User: What surface of the target does this minibinder cover? The target is a thioredoxin-like fold domain-containing protein from a Dehalococcoidia bacterium.

Target sequence: MAQRELYLYVVDGCETCQRARARLESCKTIAARGTLVVRSLSEPSTKRPAALVGVPSVMLEGEIIAMGTPDCCAVGALLAAMDRE

Starting binder: MRELFRRFIRELDEVLPPDMKLLPELAELVIKELSDEELSRIMRKHARIIASQHPKARDIAERFERAA

This is the structural model for those sequences.
Amino acid sequence: MAQRELYLYVVDGCETCQRARARLESCKTIAARGTLVVRSLSEPSTKRPAALVGVPSVMLEGEIIAMGTPDCCAVGALLAAMDRE
Amino acid sequence: MRELFRRFIRELDEVLPPDMKLLPELAELVIKELSDEELSRIMRKHARIIASQHPKARDIAERFERAA
């Protein structure tokens, strides 16, 4: 089983971003297959992905995979499918 | 392609649920930094995600996916 880094991009003071973070941190289907890494665009050291148009956004391996409050089952299923490859 | 991308961002932001915000300042950076081909790919990718996740925006997102 591969450990993948799931990036959650947020801005400071964003209440919906905090809810998305909490949802993803509580997702056992994600925790079983990867590590959640939160990046704030408000931090000057954060390198902005070129494709990013909104927050919160979830990226996996350079691709946007979810926006808004993510569906844990859908993200977990995607990670499981990628592990079978 | 730039005006289509701006319209995509503006129109979808009006119908998306409040748990997500499309940010015009990010959209302008994307438009500035990427080629028309890259903008087309990104618009299709985002439209697919939005259509699958946000049923109220599905018809609009699918229209932009076809236009890209």

Advisor: It covers the target's loop from R48 to P56 and the stretch from E63 to T69, which offer nonpolar side chains and exposed backbone. All structures and binding outcomes here are computational estimates, and none has been measured. Each candidate is compared with the reference, the best design up to that point.

User: What do the binder substitutions D19H and Q53Y do?

Advisor: They are expected to hurt. In the binder's loop, H19 rests against target T16 instead of hydrogen bonding to the T69 backbone. In helix 3, Y53 still touches target A66 but lacks glutamine's bond to the M67 backbone. Either loss could contribute.

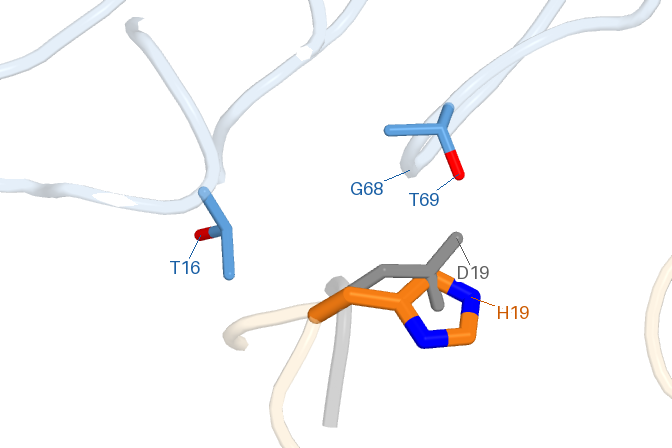
D19H near target T16, G68 and T69, with the old side chain gray, the new one orange and target residues blue. Each close-up shows one of several predicted models, with close polar atoms joined by dashes; the text follows the consensus of the predictions, so the two can differ.

User: How about L23M, L26Y, L29P and R41Q?

Advisor: This set is also expected to hurt. Binder M23 keeps its backbone bond to target V53, but in helix 2, Y26 leaves target L52 and V53 for R48. P29 loses R48, as does the salt bridge from binder E33, and proline may strain the helix. Position 41 stays off the interface.

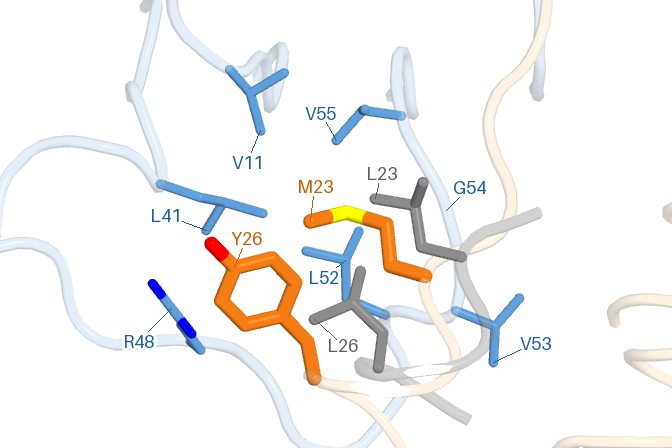
L26Y and L23M with target R48, L52, V53, G54 and V55.

User: And P18G with D19E?

Advisor: The pair is expected to help, and becomes the reference. Where proline grazes target T16, the backbone of binder G18 hydrogen bonds to target R19, perhaps because glycine frees the loop. E19 gives up the bond to target T69, so that bond appears dispensable.

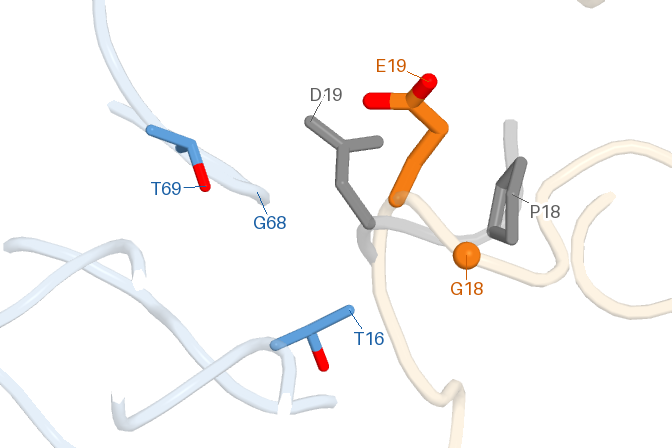
D19E and P18G beside target T16, G68 and T69.

User: What happens with F5Y, L29F, E33K and H54I?

Advisor: They are expected to hurt badly. Binder Y5 only brushes target V53, and I9 loses it. F29 and K33 both let go of target R48, whose charge matches the new lysine's. I54 has no polar side chain to replace histidine's bond to the target M67 backbone.

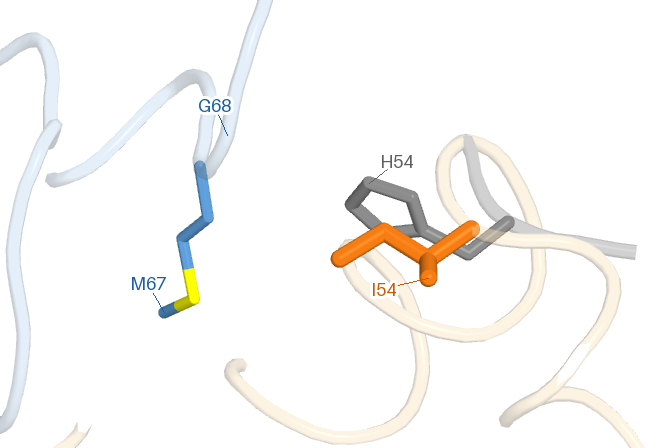
H54I next to target M67 and G68.

User: What about M20Q, L29Y, I42W and H54L?

Advisor: Expect these to hurt a great deal. No reliable binding arrangement emerges, so the new contacts are unknown. The replaced residues all touch the target in the reference: M20 at G54, V55 and M67, L29 at R48, I42 at A51, and H54 at the M67 backbone.

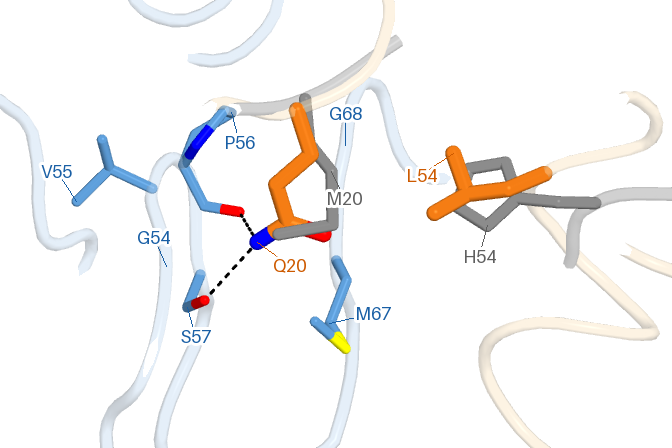
M20Q and H54L with target G54, V55, M67 and G68.

User: Suppose L29H is paired with Q53Y?

Advisor: That is expected to hurt severely. Binder H29 stays against target R48, but Y53 again lacks the bond to the M67 backbone. Elsewhere, binder G18 trades target R19 for T16, M20 loses G54 and V30 loses A51, suggesting a wider shift in fit.

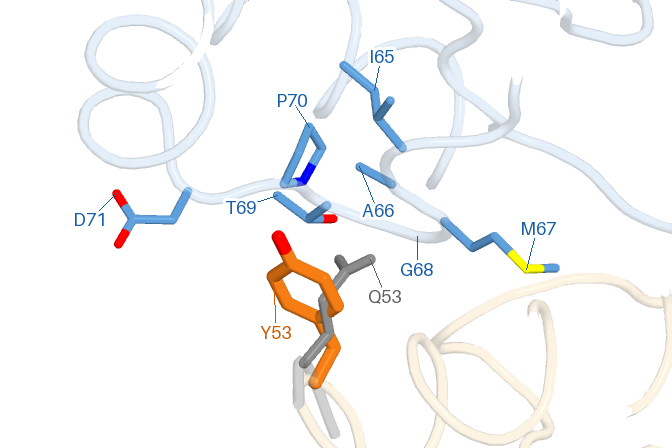
Q53Y beside target A66, M67 and G68.

User: How do E19D and Q53M fare?

Advisor: They are expected to hurt. Binder position 19 makes the same faint contacts either way. M53 lies against target A66 and M67, but without the hydrogen bond, and binder H46 loses target I64. Nonpolar contact seems a poor replacement for glutamine's amide.

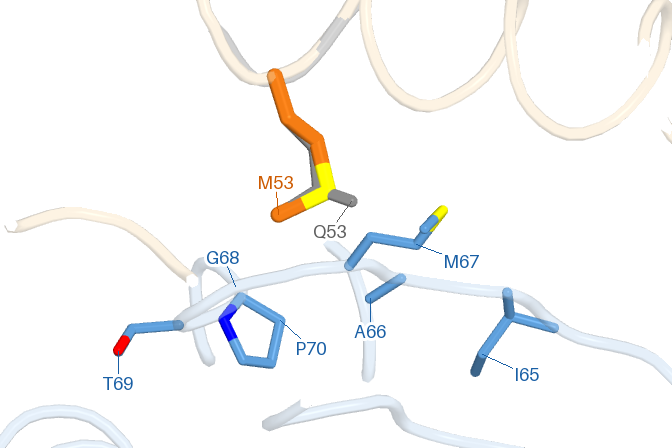
Q53M alongside target A66, M67 and G68.

User: What of L26Q and K45H?

Advisor: Together they are expected to hurt. Binder Q26 swaps nonpolar contact with target L52 and V53 for hydrogen bonds to R48 and the L52 backbone. H45 bonds to the target I64 backbone but gives up lysine's salt bridge with E63. Binder L29, V30 and E33 also lose their contacts, which may outweigh the new bonds.

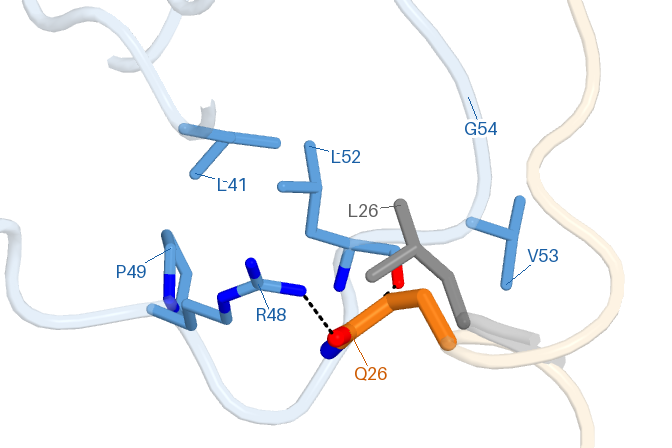
L26Q with target R48, L52 and V53.

User: And M20F, L29R, I50V and Q53I?

Advisor: This combination is expected to hurt greatly. Binder F20 reaches further, to target V53 and G68, but R29 puts a positive charge beside target R48, and the E33 salt bridge disappears. The shorter V50 hardly reaches target M67, and I53 cannot bond to its backbone.

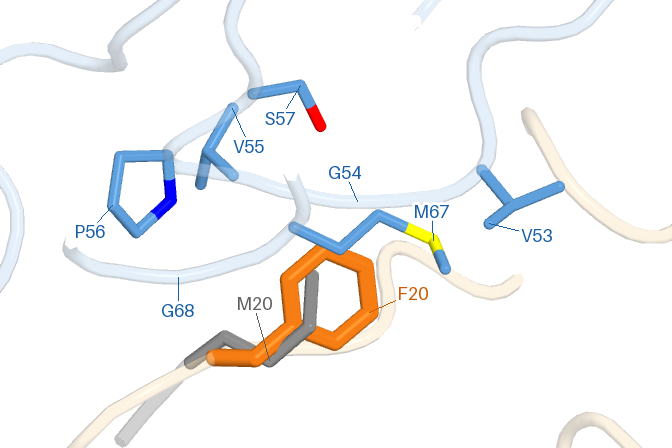
M20F among target V53, G54, V55, M67 and G68.

User: What comes of K21E, L22F, L26S and L34F?

Advisor: They are expected to help, and this candidate becomes the reference. Binder F34 settles against target A50, which leucine only skims. F22 keeps target V53, the small S26 keeps L52 and V53, and E21 retains the backbone bond to V55. Binder L23 adds target V11 and G54, and G18 adds a bond to T16. A closer fit may explain the gain despite the lost E33 salt bridge, though no single substitution can take the credit.

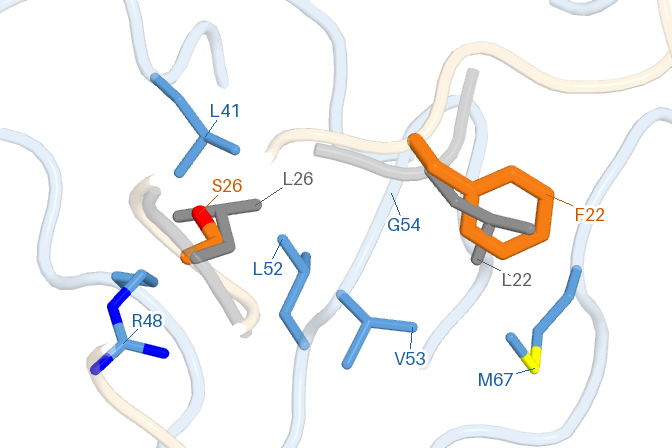
L26S and L22F near target L52, V53 and G54.

User: What do V30T and D59A change?

Advisor: They are expected to make little difference, so the reference stays. Binder T30 exchanges contact with target A51 for hydrogen bonds to R48 and the A50 and L52 backbones. S26 likewise trades nonpolar contacts for hydrogen bonds, and the exchanges seem to cancel. Position 59, in helix 4, has no lasting target contact.

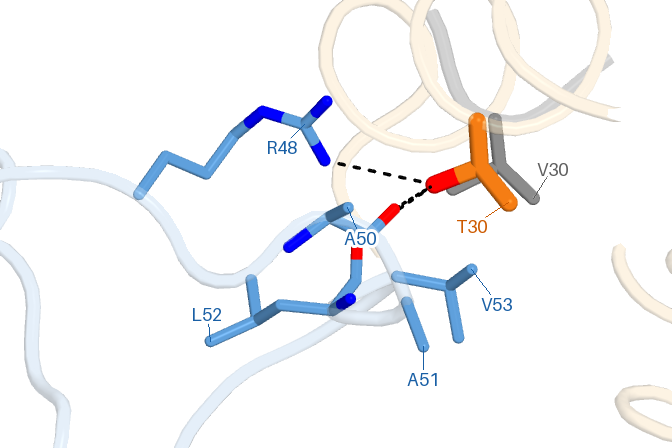
V30T with target R48, A50, A51 and L52.

User: And R41A with M43I?

Advisor: The expected effect is neutral, and neither is kept. These helix 3 positions do not engage the target before or after, which probably explains the tolerance, although binder H46 loses target V53.

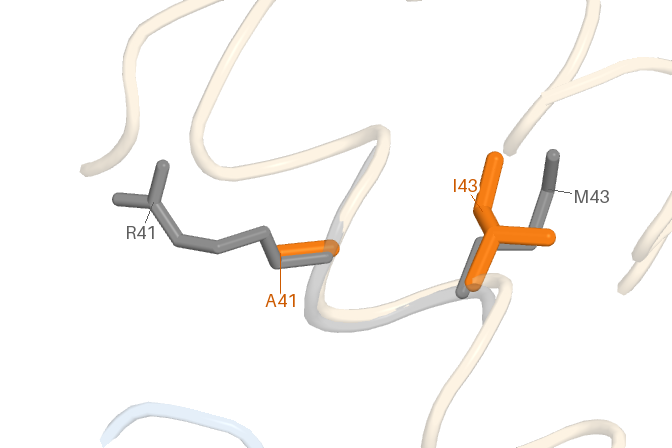
R41A and M43I, with no target residue close enough to draw.

User: How about L23N and A27V?

Advisor: The pair is expected to hurt. Binder N23 keeps the backbone bond to target V53 but loses leucine's contacts with V11, G54 and V55, a patch that likely prefers a nonpolar side chain. V27 gains a firmer touch on V53, apparently too little to compensate.

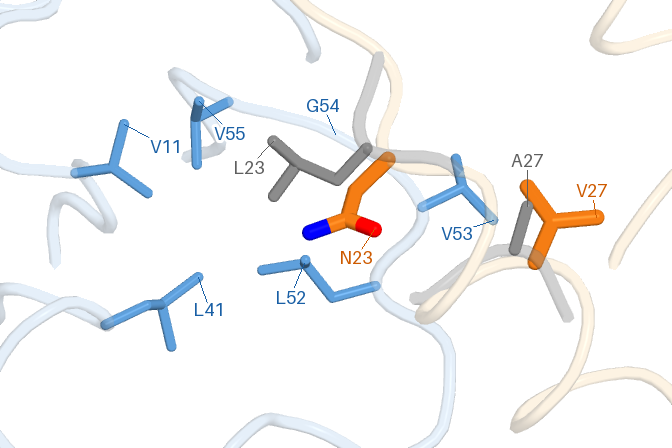
L23N and A27V near target V11, V53, G54 and V55.

User: What about G18W, A27N, K45H and I49K?

Advisor: These are expected to hurt considerably. Binder I49 spans target I64 through M67, whereas the charged K49 touches only I65. H45 again forfeits the salt bridge with target E63, and W18 loses the bond to R19. N27 adds a bond to the target V53 backbone, but the losses seem to dominate.

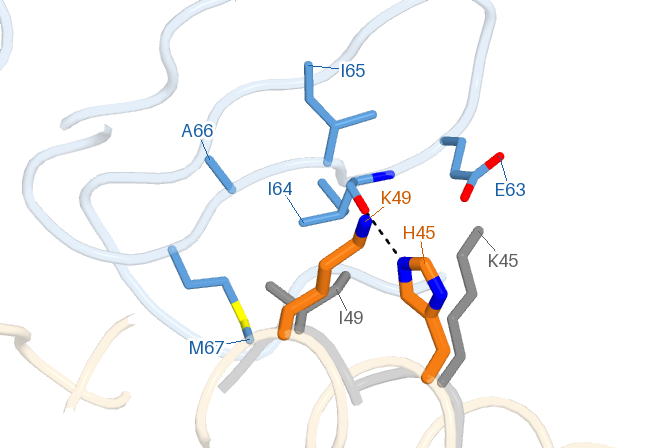
I49K and K45H along target E63 through M67.

User: And G18K, M20F, F22A and F34Y?

Advisor: The candidate is expected to hurt binding. Binder K18 preserves glycine's backbone bonds, and Y34 still meets target A50. F20 gains target V53 and G68 but loses V55. A22 scarcely reaches V53, and binder S26 and H46 lose it too, so thinner coverage of that valine is a plausible cause.

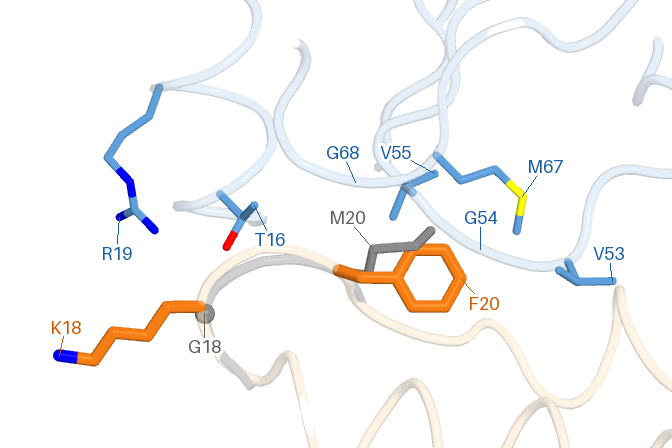
M20F and G18K with target T16, R19, V53, V55 and M67.

User: What follows from E19D, M20D, E21Q and I49M?

Advisor: They are expected to hurt heavily, and the binder cannot be placed on the target with confidence. Aspartate at binder position 20 would bring charge to the largely nonpolar patch at target G54, V55 and M67, but there are no new contacts to confirm that explanation.

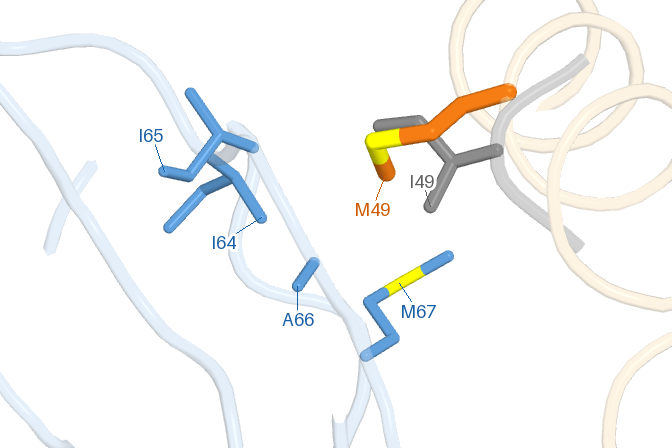
I49M beside target I64, I65, A66 and M67.

User: How do E19Y, F22D, S26Q and V30L do?

Advisor: These too are expected to hurt sharply, with no dependable model of the complex. Binder D22 would replace an aromatic ring against target V53 with a charge, while Q26 and L30 might crowd target A51 through V53. Both ideas rest only on the reference's contacts.

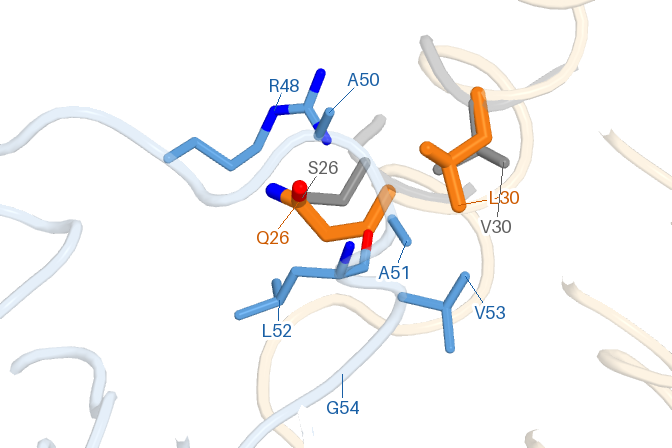
S26Q and V30L, laid onto the earlier design's pose, near target A51, L52 and V53.

User: What about S26R and A27K?

Advisor: Expect them to hurt markedly. Binder R26 still touches target V53 and adds hydrogen bonds to the P49, A50 and L52 backbones, while K27 remains peripheral. Binder M20 loses target V55 and H46 loses V53. The contacts alone hardly explain so large a drop, though added positive charge near target R48 may contribute.

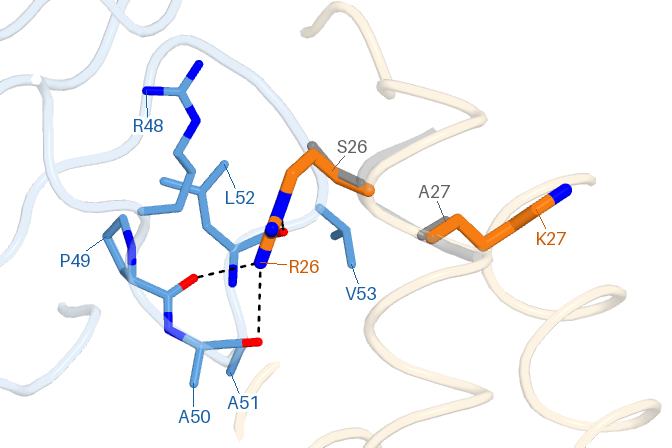
S26R and A27K with target R48 through V53.

User: And I9Y, E19Q, M20V and I50F?

Advisor: They are expected to hurt. Binder Y9 and F50 keep target V53 and M67 respectively, and Q19 stays marginal. The shorter V20 no longer reaches target V55, and binder H46 loses its bond to the A51 backbone, either of which could matter.

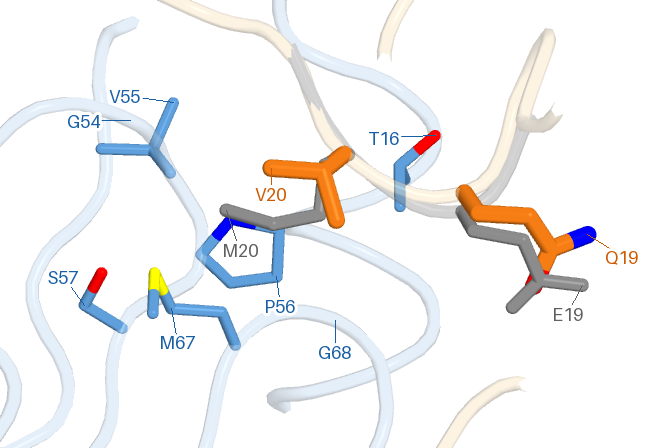
M20V and E19Q near target T16, G54, V55 and M67.

User: Which design comes out best overall?

Advisor: It is the one carrying P18G, D19E, K21E, L22F, L26S and L34F. It is predicted to bind far better than the start, with a confidently modelled interface.

Final binder: MRELFRRFIRELDEVLPGEMEFLPESAELVIKEFSDEELSRIMRKHARIIASQHPKARDIAERFERAA

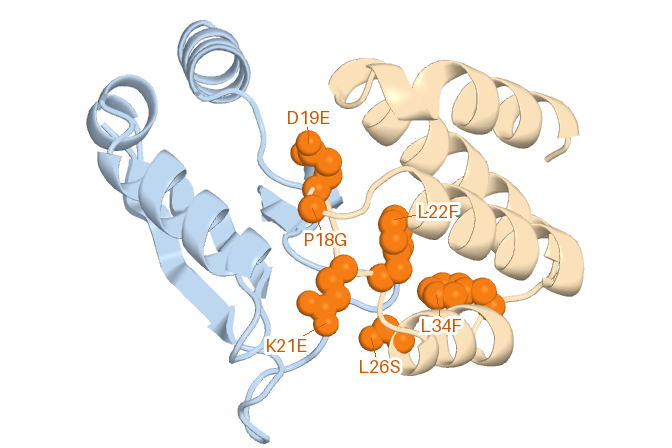
The whole final complex, with the target pale blue, the binder pale orange and side chains that differ from the start as orange spheres.

User: So what does this target want from a binder?

Advisor: The predictions favor nonpolar cover around target V53 from binder F5, I9 and F22, with M20 and L23 over G54 and V55. Binder positions 21 and 23 pair with the target's backbone, and G18 bonds to T16 and R19. Along target R48 to L52, the favored arrangement has a small residue at 26, leucine at 29, valine or threonine at 30, F34 and I42, with H46 bonding to the A51 backbone.

On the other side, they favor binder K45 opposite target E63, nonpolar I49 and I50 along I64 to M67, and Q53 and H54 bonding to the M67 backbone. Binder positions 41, 43 and 59 appear tolerant.

Because substitutions come in groups, each preference is an inference. The predictions argue against positive charge near target R48, polar or charged replacements at binder 20, 23 and 49, long side chains at 26, and giving up the hydrogen bonds at 53 and 54.